# Mutations in a minibinder against dihydroxyacetone kinase

The target is the C-terminal domain of dihydroxyacetone kinase from Oceanospirillales.

Target sequence: MKILSTMDITGMLESAAAHVMSSIQELNELDTQIGDGDHGTTMKRVMSSLCKTLETDTENDTKTLLDSIGWNIMSQDGGSAGMLMGMFFSGLAKGIEPDQTAEERMSAMLKHGADALLSGSGAGVGEKTMVDALVPAVSTFEETIKGGGDFLQAMRLSSIAARQGAEDSKKMLPTRGRAKNLKERALGVADPGATSIALIFEGFYHYCEHRGLYD

Starting minibinder: VSDFDFSDEDFDKRLKKLFEDILKSSADTVDIDEVAEKLKEIFKEFIGENDEHDEMLDDAVKFWKSQDPESLKEALELLLRFARRLYLAYNA

Predicted complex (target, then binder):
Amino acid sequence: MKILSTMDITGMLESAAAHVMSSIQELNELDTQIGDGDHGTTMKRVMSSLCKTLETDTENDTKTLLDSIGWNIMSQDGGSAGMLMGMFFSGLAKGIEPDQTAEERMSAMLKHGADALLSGSGAGVGEKTMVDALVPAVSTFEETIKGGGDFLQAMRLSSIAARQGAEDSKKMLPTRGRAKNLKERALGVADPGATSIALIFEGFYHYCEHRGLYD
Amino acid sequence: VSDFDFSDEDFDKRLKKLFEDILKSSADTVDIDEVAEKLKEIFKEFIGENDEHDEMLDDAVKFWKSQDPESLKEALELLLRFARRLYLAYNA
């Protein structure tokens, strides 16, 4: 298949940023119910940093660009969510190697990005965190490719899995941070971090779906 | 940097102690790579072994070296703030 170019990766990142930025109020509303009420504001800073890096680092190769995105995010004050998102994006850079198909590149990027965020978080699925959307999304991408699906199908199914993970988080009790003290009051509310991951993967898919319009 | 303020938590106290010891012992010749190694030992003490934390601390040193900070104190504060945020993200 075709390669996954710097332009493709940039487009996916810009679409993800747009999806998150359009949902800042939703993210803050979720976080008010089960947290400090600032997750959307934090994600606005994350995505603003990402977009600024894309605008200013126009001559870097893909690996260097992704690494810069992650480290620029981590260099600002963004709390735990900012740190974990920065680890995710810098982790994507570790998946870039020569001579990859689009499927191989995206699979390696997602694996390394998820490994970084998971290790940084220390959380597993079921603990009401970003991990609850991220793990299903990455697992579904990998399984779809292994089952013979193409890149676009894998992106679509991964975005659906990310959103389902965010939905499933409504039924989870938090085990971490101050949200742990809410107990059953947290039920019925999607985790804001998991919702952010869903928005990111939905933005990735949105770009990939419309890419053919520019060929 | 005014943002460098430790809480009363045991981890924050260990970072403050490290910062003070480094500035006291050799302000002109501190090797930031050695600071990263001491940070890894502190992380192991509080969280246990984690290869990703070790890699992130090594990568933070590389990143801040590439930014050519204005002073040793500035570089140290950036690294210690990063380490604190990395620790807090694990417990979040």

All structures and binding outcomes described here come from prediction, with none measured by experiment.

## Methionine in place of Phe82

Phe82, in the binder's fourth helix, rests against the target's Trp71, Met74 and Met83. With methionine there, computed binding goes down sharply, and the variant has no reliable bound pose. A flexible chain may be a poor substitute for a flat, rigid ring on this patch. The starting design remains the incumbent, the best so far.

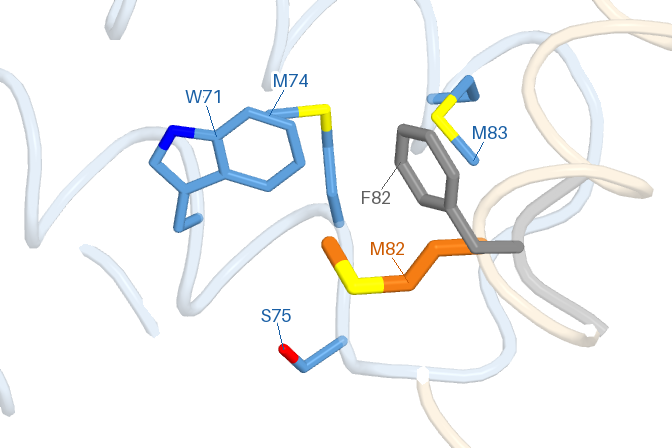
Methionine (new, orange) in place of binder Phe82 (old, gray), with target Trp71, Met74, Ser75 and Met83 in blue. Dashes in these pictures mark polar contacts in a single prediction; only those that persist from model to model count as bonds in the text.

## Leucine in place of Ala60, glutamate in place of Ala89

The binder's Ala60, in helix 3, touches target Trp71, while its Ala89, in helix 4, meets target Ser80, Met83 and Leu84. The pair of mutations is predicted to be strongly deleterious and is dropped. No dependable pose emerges. Leucine could crowd the tryptophan, and glutamate could bury a charge among nonpolar groups, but their effects cannot be separated.

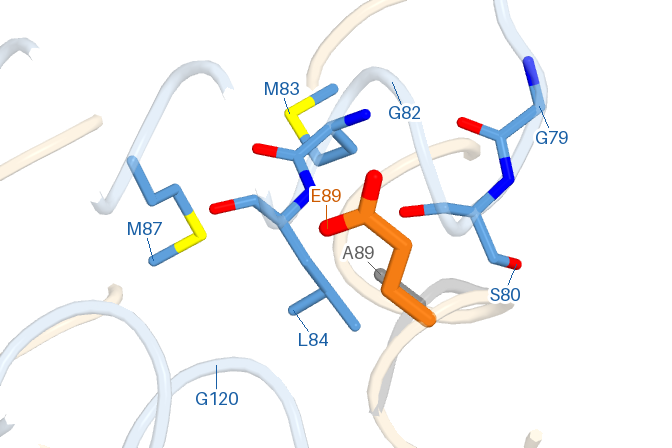
Glutamate in place of Ala89, laid onto the earlier design's pose, near target Ser80, Met83, Leu84 and Met87.

## Glycine in place of Ala60

This mutation removes the binder methyl group that touches target Trp71. The result is a predicted gain, and the variant becomes the incumbent. Glycine only grazes the tryptophan, while binder Phe63 gains contact with target Ser75. Although glycine usually costs helix stability, the extra room may let helix 3 settle better around the bulky indole ring.

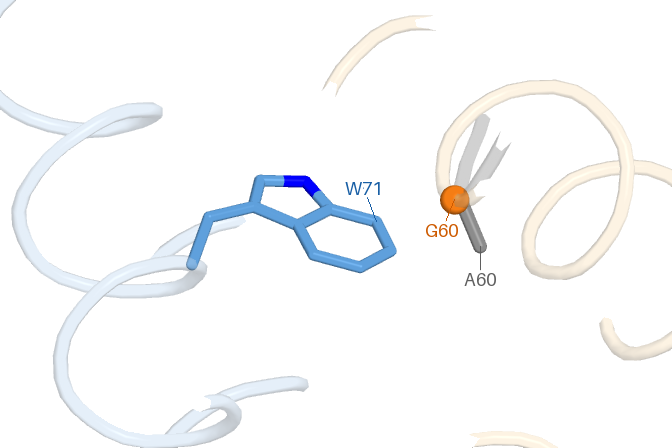
Glycine in place of Ala60, beside target Trp71.

## Tyrosine in place of Glu52

Glu52, in binder helix 3, forms a salt bridge with target Lys94 and lies against target Ala116 and Ser119. Tyrosine brings a large predicted gain and is carried forward.

The ring keeps the contacts with Ala116 and Ser119 and extends to target Met87 and Gly120. The salt bridge is lost, along with binder Asn50's hydrogen bond to the target Ser119 backbone and binder Leu86's contact with Met87. Covering a methionine and a shallow patch of small residues apparently outweighs these losses, perhaps because binder Glu55 still pairs with Lys94.

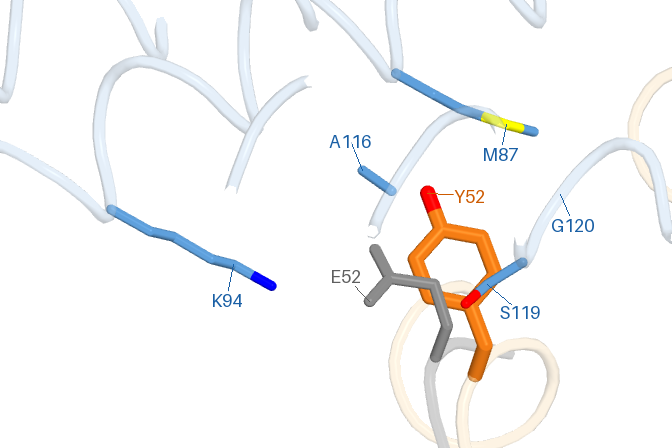
Tyrosine in place of Glu52, with target Met87, Lys94, Ala116, Ser119 and Gly120.

## Phenylalanine in place of Leu86

In the incumbent, Leu86 of helix 4 leans on target Met83. Phenylalanine is predicted to be very harmful, so leucine stays. The ring reaches both Met83 and target Met87, so the contacts alone do not explain the loss. It may crowd a region that binder Tyr52 already occupies.

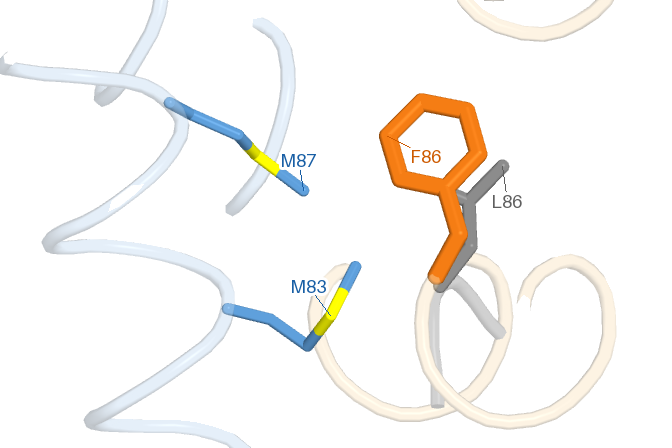
Phenylalanine in place of Leu86, with target Met83 and Met87.

## Alanine in place of Tyr52, asparagine in place of Asp59

Binder Tyr52 covers the target's Met87, Ala116, Ser119 and Gly120, and binder Asp59, further along helix 3, touches target Trp71. Computed binding goes down, and neither mutation is kept. Asparagine still meets Trp71, but alanine only brushes Ser119, while binder Leu86 regains Met87. Loss of the ring is the likelier cause, though this variant does not isolate it.

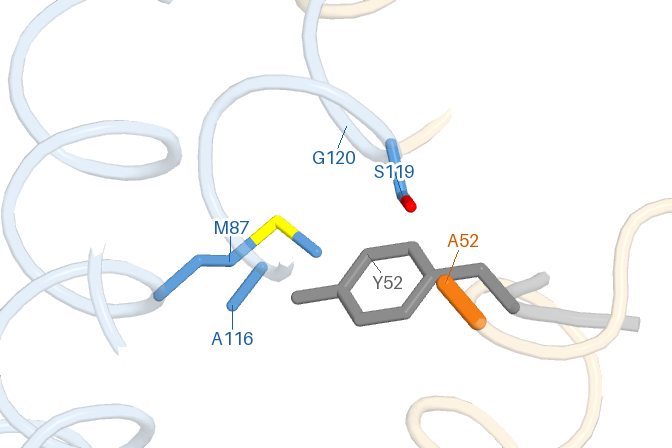
Alanine in place of Tyr52, with target Met87, Ala116, Ser119 and Gly120.

## Histidine in place of Phe63

Phe63, in binder helix 3, lies against target Trp71 and Ser75. The mutation is predicted to be deleterious and is set aside. Histidine holds on to Trp71 but loses Ser75, suggesting that a smaller, more polar ring covers this surface less well.

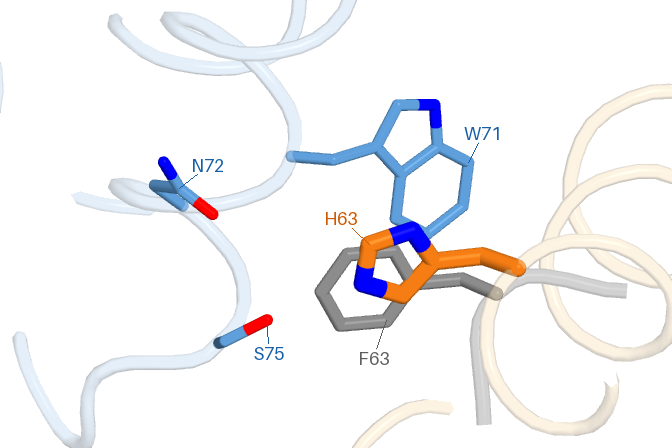
Histidine in place of Phe63, with target Trp71, Asn72 and Ser75.

## Serine in place of Phe63 and of Tyr90

Binder Phe63 spans target Trp71 and Ser75. Binder Tyr90, in helix 4, rests on target Ser121 and Gly122, and its backbone hydrogen-bonds to the target's Gly120 backbone and to Arg176. A large predicted loss follows, leaving the incumbent unchanged. The variant cannot be placed on the target with confidence. Serine could in principle make the same backbone bonds, so lost aromatic surface is a plausible cause, at either position or both.

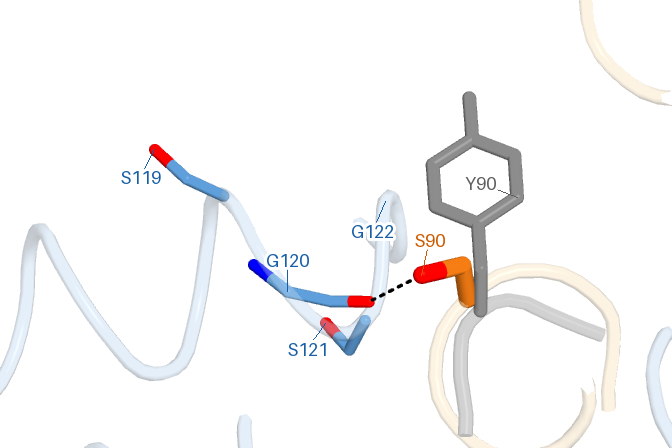
Serine in place of Tyr90, with target Ser119, Gly120, Ser121 and Gly122.

## Tyrosine in place of Trp64, lysine in place of Leu78

Trp64, in binder helix 3, touches target Ser75, whereas Leu78, in helix 4, has no consistent contact with the target. Together the mutations are predicted to be beneficial, and both enter the incumbent. Tyrosine only skims Ser75, and lysine makes no lasting contact, so the interface offers no clear explanation. The binder's own packing may change, but neither mutation can be credited individually.

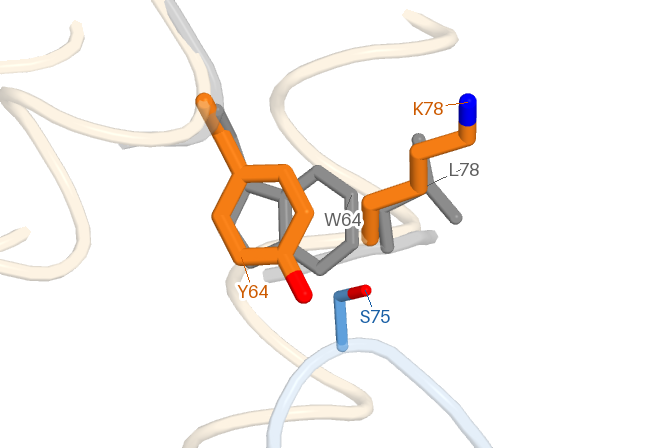
Tyrosine in place of Trp64 and lysine in place of Leu78, with target Ser75.

## Asparagine in place of Arg85

From helix 4, binder Arg85 hydrogen-bonds to the backbone of target Met74 and lies along target Met83. Asparagine gives a predicted loss and is not adopted.

It touches target Gly79 and Met83 but lacks the hydrogen bond, probably for want of reach. Elsewhere, binder Met56 and Arg81 pick up target Met87 and Asp77, respectively. Binder Tyr52 loses target Ala116, and binder Glu55 loses its salt bridge to target Lys94.

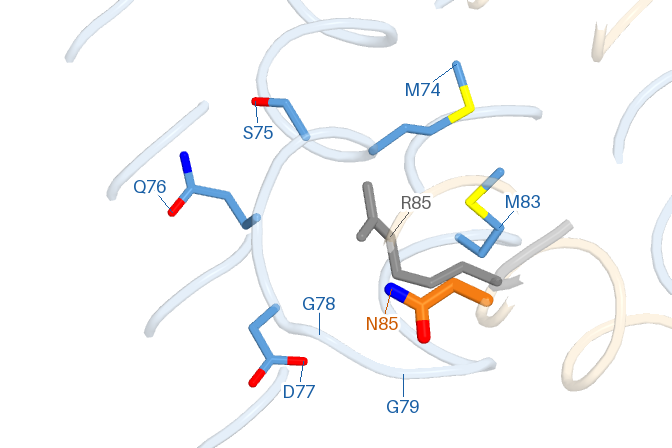
Asparagine in place of Arg85, with target Met74 through Gly79 and Met83.

## Tyrosine in place of Arg85

Here an aromatic side chain replaces the binder arginine that bonds to target Met74 and flanks target Met83. Computed binding goes down, and arginine is retained.

Tyrosine hydrogen-bonds to target Asp77 and also touches target Gly79 and Met83. Binder Met56 gains target Met87, and binder Arg81 meets Asp77 and bonds to the target Ser75 backbone, but Tyr52 again loses target Ala116. Both replacements give up the Met74 bond and arginine's positive charge, which suggests that these matter more than the added contacts.

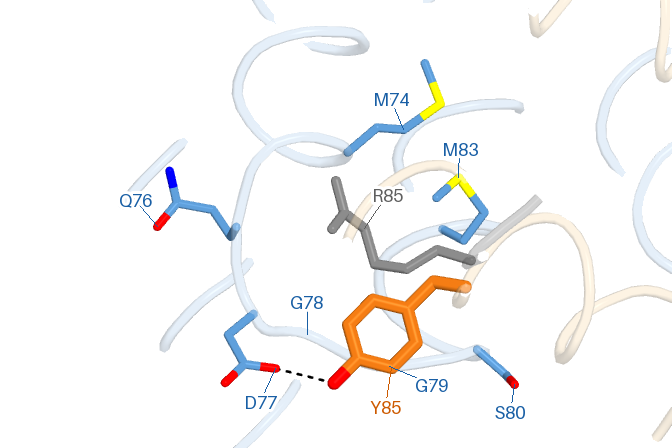
Tyrosine in place of Arg85, with target Met74, Gln76 through Ser80, and Met83.

## Lysine in place of Arg14

Arg14, in binder helix 1, makes no persistent contact with the target. The exchange is predicted to be neutral, and the incumbent stands. Lysine likewise stays clear of the target and preserves the charge.

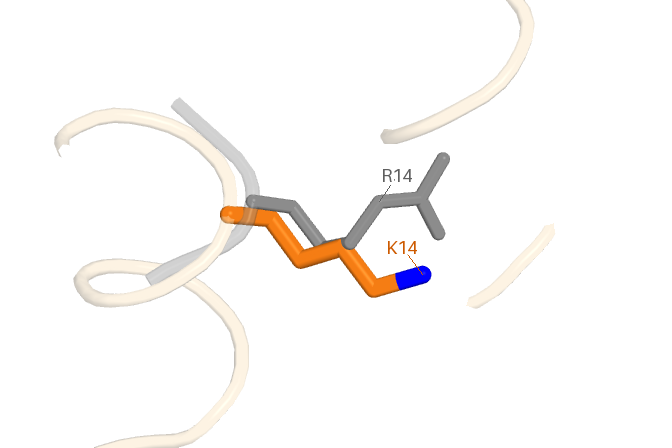
Lysine in place of Arg14, with no target residue near enough to be drawn.

## Glutamine in place of Arg81

In the incumbent, Arg81 of helix 4 has no regular partner on the target. Glutamine is predicted to be harmless but offers no advantage, so it is not kept. It too finds no partner. Binder Met56 gains target Met87 and the backbone of binder Leu88 bonds to target Ser80, apparently to little net effect.

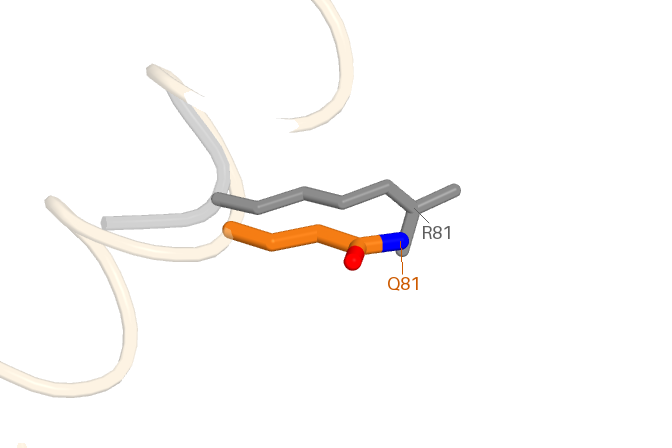
Glutamine in place of Arg81, with no target residue within drawing range.

## Histidine in place of Phe82

Binder Phe82 still meets target Trp71, Met74 and Met83. With histidine, computed binding is about the same, and the incumbent holds. Of these contacts only Trp71 remains, while the binder's Leu88 backbone bonds to target Ser80. Given the earlier result with methionine, a flat ring against Trp71 may matter more than hydrophobicity, although the two mutations were made in different backgrounds.

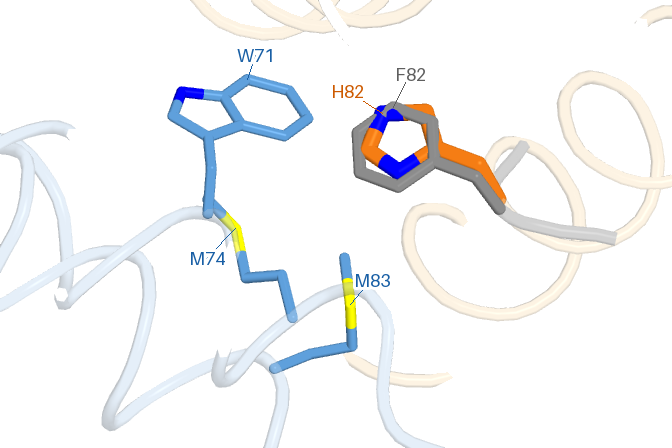
Histidine in place of Phe82, with target Trp71, Met74 and Met83.

## Asparagine in place of Tyr64

Binder Tyr64 makes only glancing contact with target Ser75. Asparagine is predicted to be neutral and is not carried forward. It has no sustained target contact, which suggests that the interface needs no ring here.

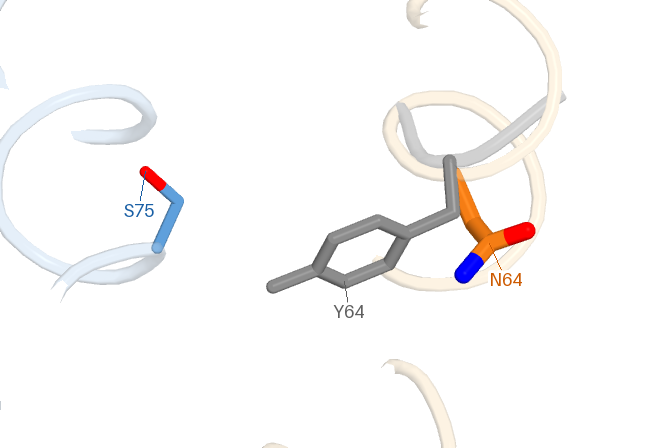
Asparagine in place of Tyr64, near target Ser75.

## The resulting design

The best design overall carries tyrosine in place of Glu52, glycine in place of Ala60, tyrosine in place of Trp64 and lysine in place of Leu78. Its predicted binding is far better than that of the starting design, and its interface is modelled with confidence.

Final sequence: VSDFDFSDEDFDKRLKKLFEDILKSSADTVDIDEVAEKLKEIFKEFIGENDYHDEMLDDGVKFYKSQDPESLKEALEKLLRFARRLYLAYNA

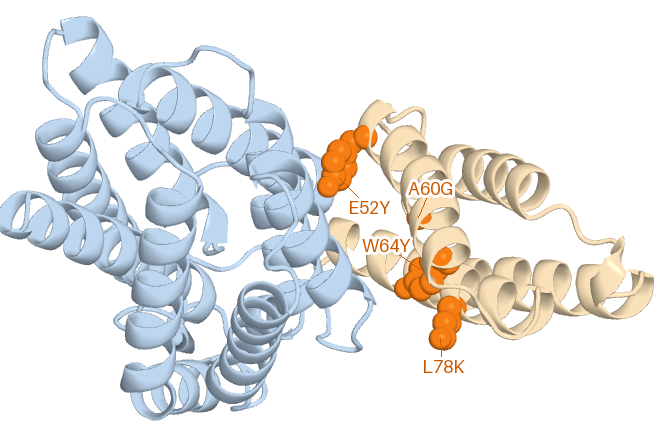
The final complex, with the target pale blue, the binder pale orange and the side chains that differ from the start as orange spheres.

## What this target wants from a binder

The predictions favor aromatic coverage from binder helices 3 and 4. Around target Trp71, they prefer phenylalanine at binder position 63, a ring at 82 (phenylalanine or histidine) and glycine at 60, with Met56 and Asp59 also in contact. Tyrosine at 52, covering target Met87 and the Ala116, Ser119 and Gly120 patch, gives the largest predicted gain. Arginine is preferred at 85, where it bonds to the target Met74 backbone, and leucine at 86, beside target Met83.

The modelled interface also keeps binder Glu55 paired with target Lys94, Ala89 against target Leu84, and Tyr90 along target Gly120 to Gly122, though none was mutated alone. Binder positions 14, 64 and 81 tolerate the polar replacements tried.

The predictions disfavor methionine at 82, phenylalanine at 86, histidine at 63, and asparagine or tyrosine at 85. They also argue against enlarging 60 and 89 together or stripping the rings from both 63 and 90. On this surface, added contacts improve computed binding only in some places, and a well-fitted side chain can do better than a larger one.